User: The target is cystatin from Hadrurus spadix: MAKITLLLSLIVSISATGEWEQMCKDCKETKKLAVYSTKHISFASNSIFHSKLIEILDAKKQVVAGFNYELIINIGTTVCRKNNTSFEEAQNCSLQTSGYFLTCVANVWERLWLLSTEVTEFRCSPIAYLRMFERD

The starting minibinder is: SPRKAAVKLLKSFSIDELKFAIDLLKYLLRVLIRILTSLEEKLDDQDDPDSEKAKKLREKIEIIENLIGATQWVLSKAKEIYQEKSQ

All structures and binding outcomes here are computed, not measured.

Rank Ser12Tyr + Val74Met against the starting design: which binds the target more strongly?

Expert: Neither; they look equivalent in the predictions, so the starting design stays. Binder Ser12 hydrogen-bonds through its backbone to target Lys3, whereas tyrosine rests against that lysine. In binder helix 3, Met74 keeps valine's contacts with target Leu7 and Ile11 and also reaches Leu10. This greasy patch seems to accept a longer, flexible side chain without rewarding it.

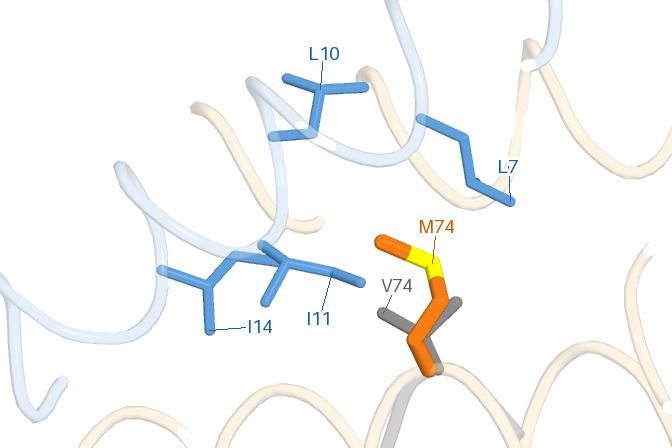
Val74Met near target Leu7, Leu10, Ile11 and Ile14, with the old side chain gray, the new one orange and target residues blue. Only one of the repeated predictions is pictured each time, with dashes for its possible hydrogen bonds; the text counts only contacts that most of the models share.

User: Claim: the Ile33Gln + Gln72Lys variant and the best design so far bind about equally. True or false?

Expert: True, as predicted binding goes, and neither substitution is kept. Binder Ile33 touches target Trp113, and binder Gln72 lies against target Phe67, Leu112 and Trp113. Both replacements let go of this hydrophobic patch, and binder Ile68 and Trp73 lose target Trp113 and Val63, respectively. The contacts do not explain why this costs so little.

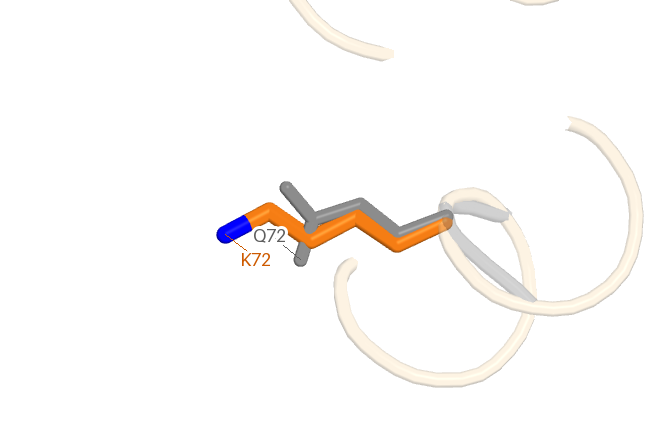
Gln72Lys, with the old binder laid onto the new pose and no target residue close enough to draw.

User: Quick sanity check on Arg3Tyr + Thr71Ile + Gln72Asn: gain, loss, or wash?

Expert: A predicted wash, so the starting design remains. Binder Tyr3 keeps arginine's contacts with target Ile14 and Val63, but trades the Thr17 hydrogen bond and Glu19 salt bridge for contact with Glu19 and a bond to its backbone. Binder Ile71 meets target Ile11 more fully than threonine, while the shorter Asn72 only grazes the target's Phe67 patch. Small gains and losses may cancel.

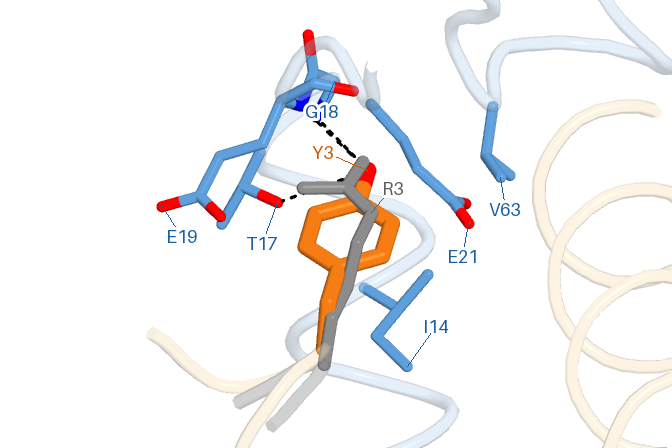
Arg3Tyr beside target Ile14, Thr17, Glu19 and Val63.

User: Hypothetically, would Ala6Asn + Ala21His + Asn66Met make binding worse or better?

Expert: Far worse, by prediction, and the variant is dropped. Beforehand, binder Ala6 sits against target Leu10, Ala21 skims target Ile4 and Leu7, and Asn66 touches target Ser15 and hydrogen-bonds to the backbone of target Ala65. The variant cannot be placed reliably, so its contacts are unknown. Crowding at either alanine site or loss of the asparagine's bond could be responsible.

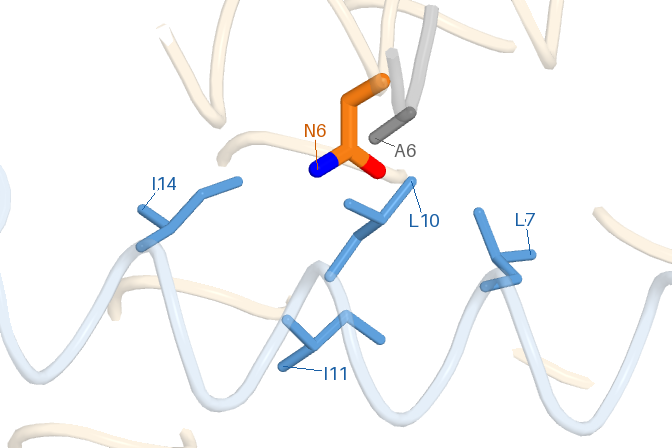
Ala6Asn with target Leu7, Leu10, Ile11 and Ile14.

User: Rank Arg3Met + Lys42Glu + Gly69Ser against the best design so far: which binds more strongly?

Expert: The variant is predicted to be far stronger and becomes the best design so far. Binder Met3 gives up arginine's salt bridge but lies against target Ile14, Glu19 and Val63, with a backbone hydrogen bond to Glu19. Binder Ser1 now bonds to that glutamate too. In helix 3, where Gly69 only brushes the target loop, Ser69 hydrogen-bonds to the backbone of target Gly66.

Binder position 42 makes no lasting contact either way. The gain therefore plausibly comes from methionine suiting its hydrophobic neighbors, serine securing the loop, or both, though no substitution is tested alone.

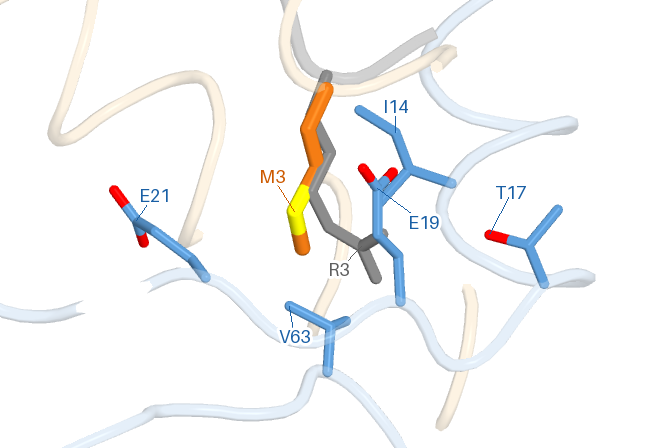
Arg3Met among target Ile14, Thr17, Glu19, Glu21 and Val63.

User: Claim: Glu65Asp + Ala70Met binds about as well as the best design so far. True or false?

Expert: False; its predicted binding is far worse, and it is discarded. Binder Glu65 touches target Ala65 and Trp113, while Ala70 nestles among target Ile11, Ile14 and Ser15. No trustworthy arrangement emerges for the variant. Methionine may be too large where the helices meet, though aspartate's shorter reach could also matter.

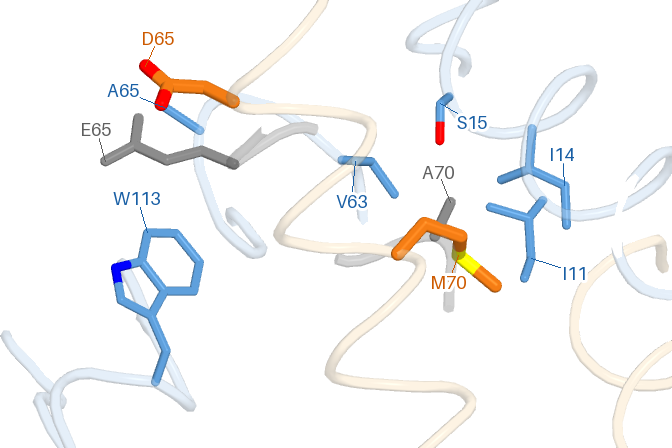
Ala70Met and Glu65Asp with target Ile11, Ile14, Ser15, Ala65 and Trp113.

User: Quick check on Ser1His + Val74Trp: gain, loss, or wash?

Expert: A large predicted loss, so neither is kept. Binder His1 lacks serine's hydrogen bond to target Glu19. Binder Trp74 adds target Leu10 and Ile14 to valine's contacts, but binder Ala5 and Ala6 lose that same Leu10, and Pro2 loses that Ile14. The bulky ring may displace binder helix 1 from the surface they share.

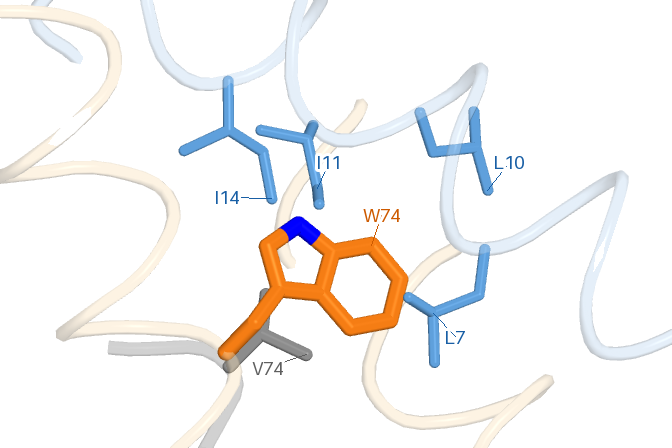
Val74Trp against target Leu7, Leu10, Ile11 and Ile14.

User: Would Ser12Thr + Phe20Leu make this binder worse or better?

Expert: Neither, according to the predictions, and the design is unchanged. Binder Thr12 preserves the backbone hydrogen bond to target Lys3, which needs no particular side chain. In helix 2, Leu20 loses phenylalanine's contact with target Ile4, but binder Leu24 picks up that residue, perhaps compensating.

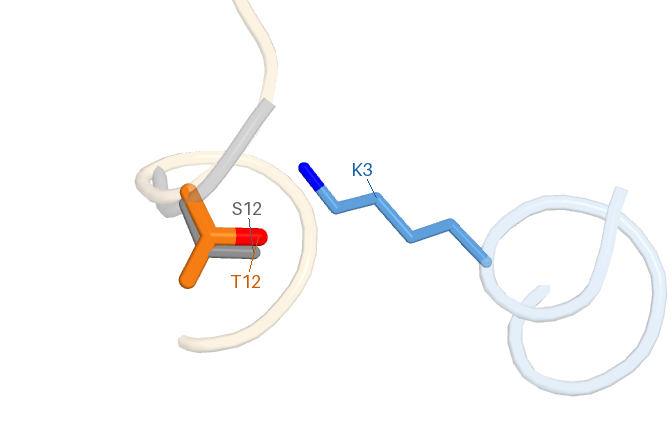
Ser12Thr next to target Lys3.

User: Rank Leu9Ile + Ala21Phe against the best design so far: which is stronger?

Expert: They look equivalent in modelled binding, so the variant is set aside. Binder Ile9 touches target Lys3, Leu6 and Leu7, just as leucine does. Binder Phe21 settles against target Ile4 and Leu7, which alanine hardly reaches. Meanwhile, binder Phe13 shifts from target Ile4 to Leu7, and Glu17 loses its salt bridge to target Lys3. Contact seems redistributed more than improved.

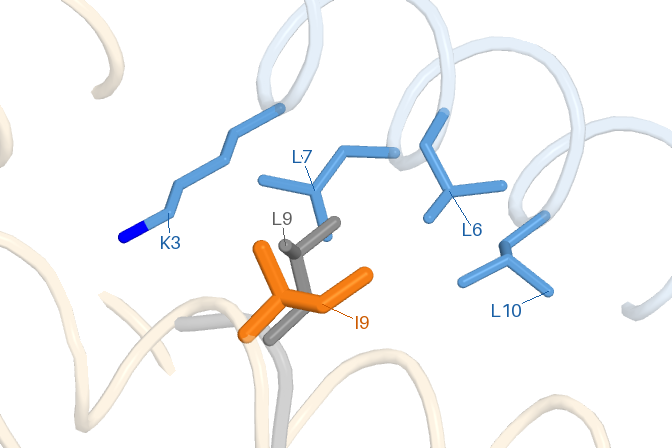
Leu9Ile alongside target Lys3, Leu6, Leu7 and Leu10.

User: Claim: Phe13Leu + Leu25His leaves binding about the same. True or false?

Expert: True, the predictions are about equal, and neither is carried forward. In the binder's loop, Leu13 keeps phenylalanine's contact with target Lys3 but loses Ile4. Binder His25 leans on target Leu7, which leucine only skims. This end of the target helix appears tolerant of different partners.

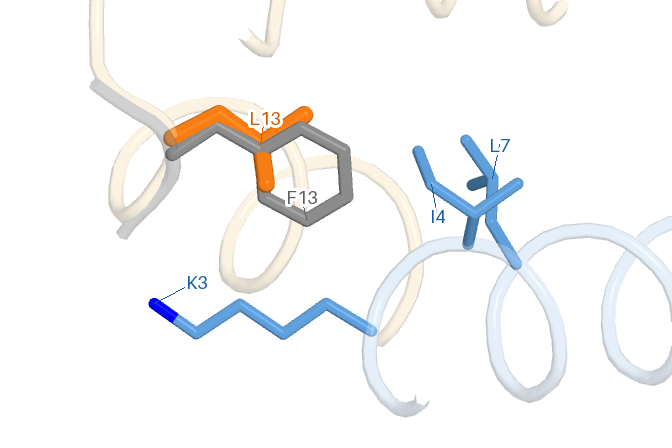
Phe13Leu near target Lys3, Ile4 and Leu7.

User: Sanity check on Ile33Leu + Gln72Ile: gain, loss, or wash?

Expert: A predicted gain, making this the best design so far. Binder Leu33 maintains the contact with target Trp113. Binder Ile72 touches target Phe67 and Leu112, as glutamine does in the preceding design, and also reaches Trp113. Binder Ser69 adds a hydrogen bond to the backbone of target Val64, while Trp73 loses target Lys61. A nonpolar side chain plausibly suits this aromatic patch better than an amide, but the credit belongs to the pair.

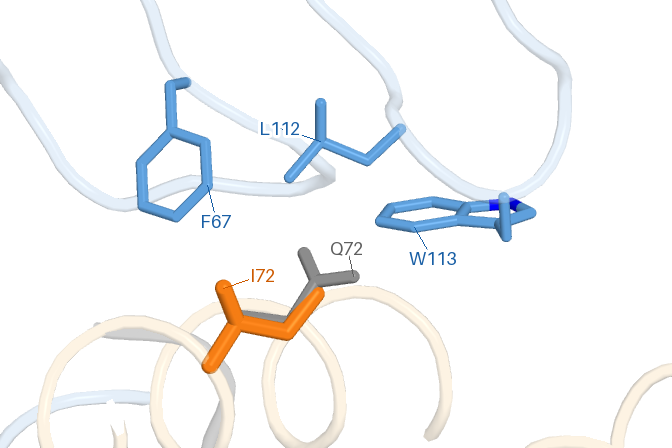
Gln72Ile facing target Phe67, Leu112 and Trp113.

User: Hypothetically, would Ile72Val + Lys77Arg make binding worse or better?

Expert: Much worse in the predictions, so Ile72 and Lys77 stay. The smaller Val72 retains only target Phe67. Arg77, though still positive, fails to keep lysine's salt bridge to target Glu21, and binder Ser69 loses its bond to target Val64. Earlier variants shed contacts at position 72 with little cost, which casts suspicion on Lys77Arg without isolating it.

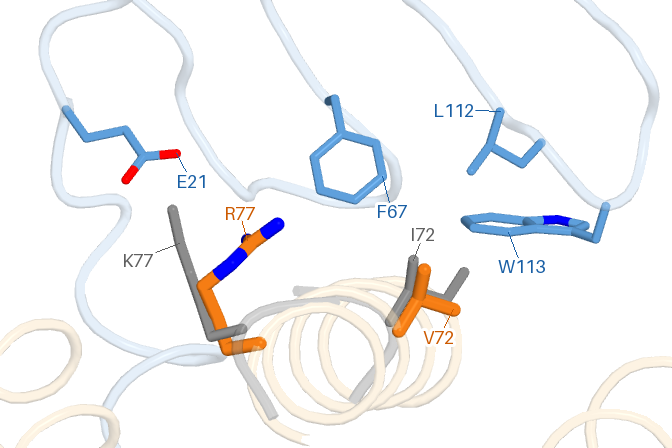
Ile72Val and Lys77Arg with target Glu21, Phe67, Leu112 and Trp113.

User: Rank Glu17Asp + Leu67Gln against the best design so far: which binds more strongly?

Expert: Neither is expected to be stronger, and the design stays as it is. The shorter binder Asp17 loses the salt bridge to target Lys3, although binder Ser12 gains a hydrogen bond to that lysine. Binder Leu67 rests on target Val12 and Ser15, whereas glutamine merely grazes Ile11 and Ser15. Both original interactions look dispensable.

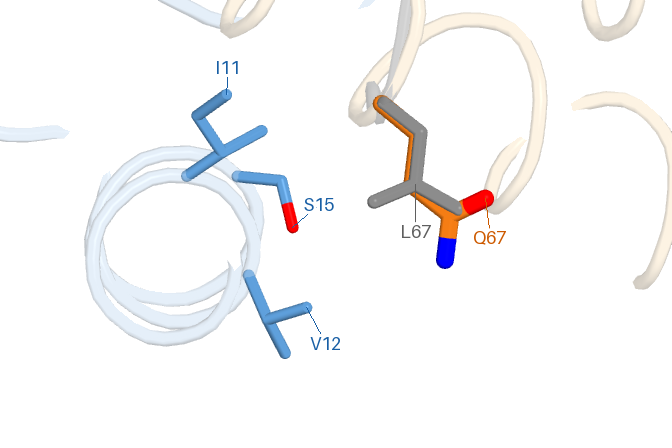
Leu67Gln beside target Ile11, Val12 and Ser15.

User: Claim: Glu62Leu + Ser76Gln and the best design so far bind about equally. True or false?

Expert: False; the variant is predicted to bind better, and both substitutions are kept. Neither original helix 3 residue has a lasting target contact. The longer Gln76 reaches target Lys61 and hydrogen-bonds to it, while Leu62 just brushes target Ala65. Binder Ile72 loses target Trp113, so that contact seems optional. The new bond is a plausible cause, though removing the charge at position 62 may contribute.

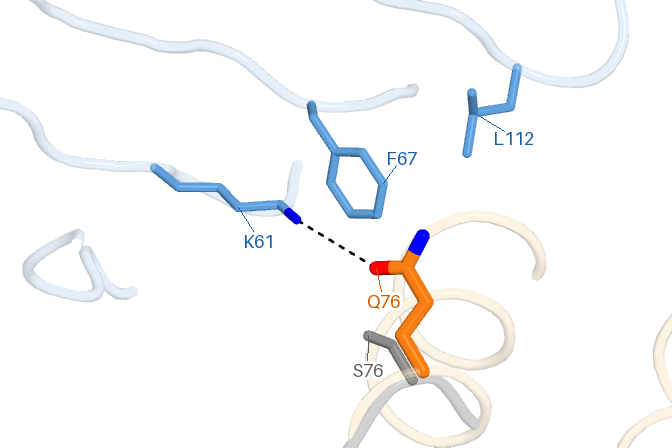
Ser76Gln near target Lys61, Phe67 and Leu112.

User: Quick check on Ala6Glu + Glu17Gln: gain, loss, or wash?

Expert: A large computed loss, and the variant is rejected. Binder Ala6 fits against target Leu10; glutamate instead touches Ile14 and brings its negative charge near target Glu21. Binder Ser1 loses target Glu19, and Pro2 loses target Ser13 and Ile14. Binder Gln17 forfeits the salt bridge to target Lys3, but earlier variants tolerate that loss, so size and charge at position 6 are the likelier problem.

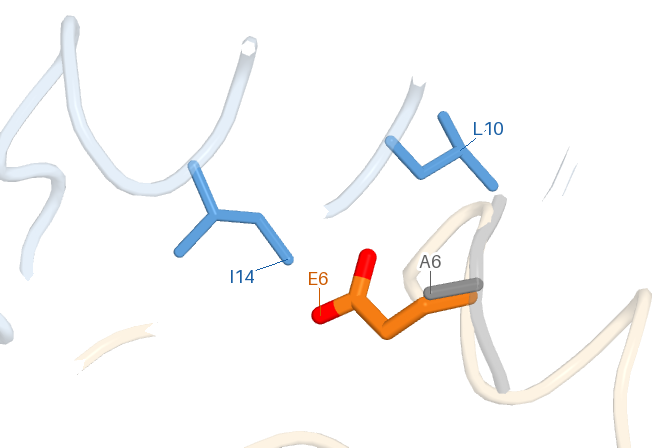
Ala6Glu with target Leu10 and Ile14.

User: Would Ala5Ser + Ala70Glu make this binder worse or better?

Expert: Far worse, by prediction, so both alanines stay. Binder Ser5 still touches target Leu10. Glu70 keeps alanine's contacts, adds target Val12 and hydrogen-bonds to target Ser15, but binder Leu67 loses both those residues. Burying a larger, charged group against a mostly hydrophobic helix probably costs more than the new bonds repay.

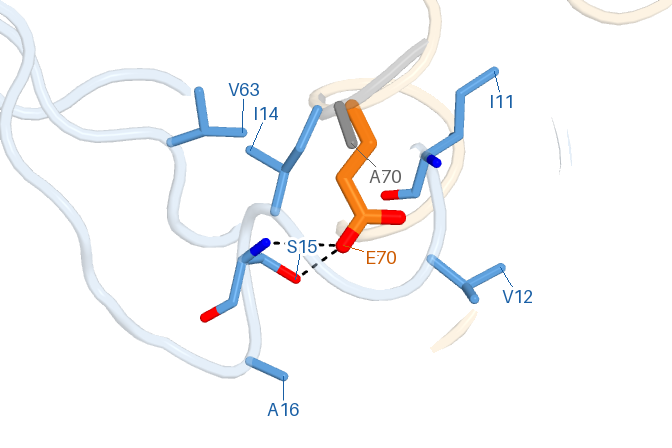
Ala70Glu among target Ile11, Val12, Ile14 and Ser15.

User: Which design is best overall?

Expert: It carries Arg3Met + Ile33Leu + Lys42Glu + Glu62Leu + Gly69Ser + Gln72Ile + Ser76Gln, and is predicted to bind far better than the start, with a confidently modelled interface.

Its sequence is: SPMKAAVKLLKSFSIDELKFAIDLLKYLLRVLLRILTSLEEELDDQDDPDSEKAKKLREKILIIENLISATIWVLQKAKEIYQEKSQ

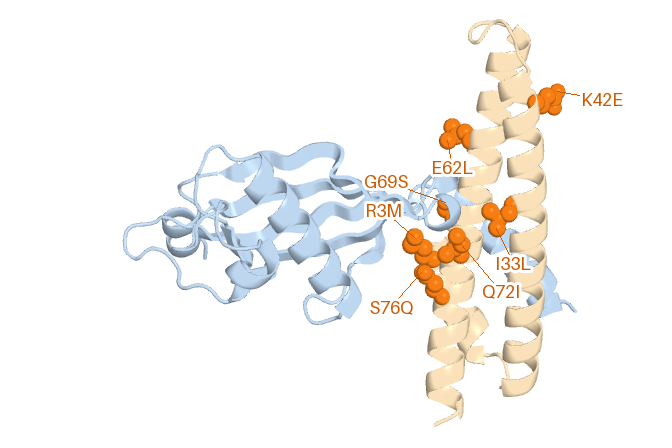
The whole final complex, with the target pale blue, the binder pale orange and side chains that differ from the start as orange spheres.

User: What does this target want from a binder?

Expert: The predictions favor a close, nonpolar fit of binder helices 1 and 3 against target Leu7, Leu10, Ile11 and Ile14, with alanine at binder positions 6 and 70 and valine or methionine at 74. They also favor hydrophobic Met3 near target Val63, and Leu33 and Ile72 at the target's Phe67, Leu112 and Trp113 patch. Binder Trp73 spans target Ile14, Glu21, Val63 and Phe67, but is never varied.

Around that core, the favored polar groups have the reach to meet a partner: binder Ser1 to target Glu19, Asn66 and Ser69 to the target's loop backbone, Gln76 to target Lys61, and Lys77 to target Glu21. Positions facing target Lys3 and Ile4 are more forgiving.

Because the substitutions come in groups, individual preferences remain inferences. The predictions argue against bulk or charge at binder positions 6 and 70, tryptophan at 74, and Ile72Val + Lys77Arg, conservative as that pair looks.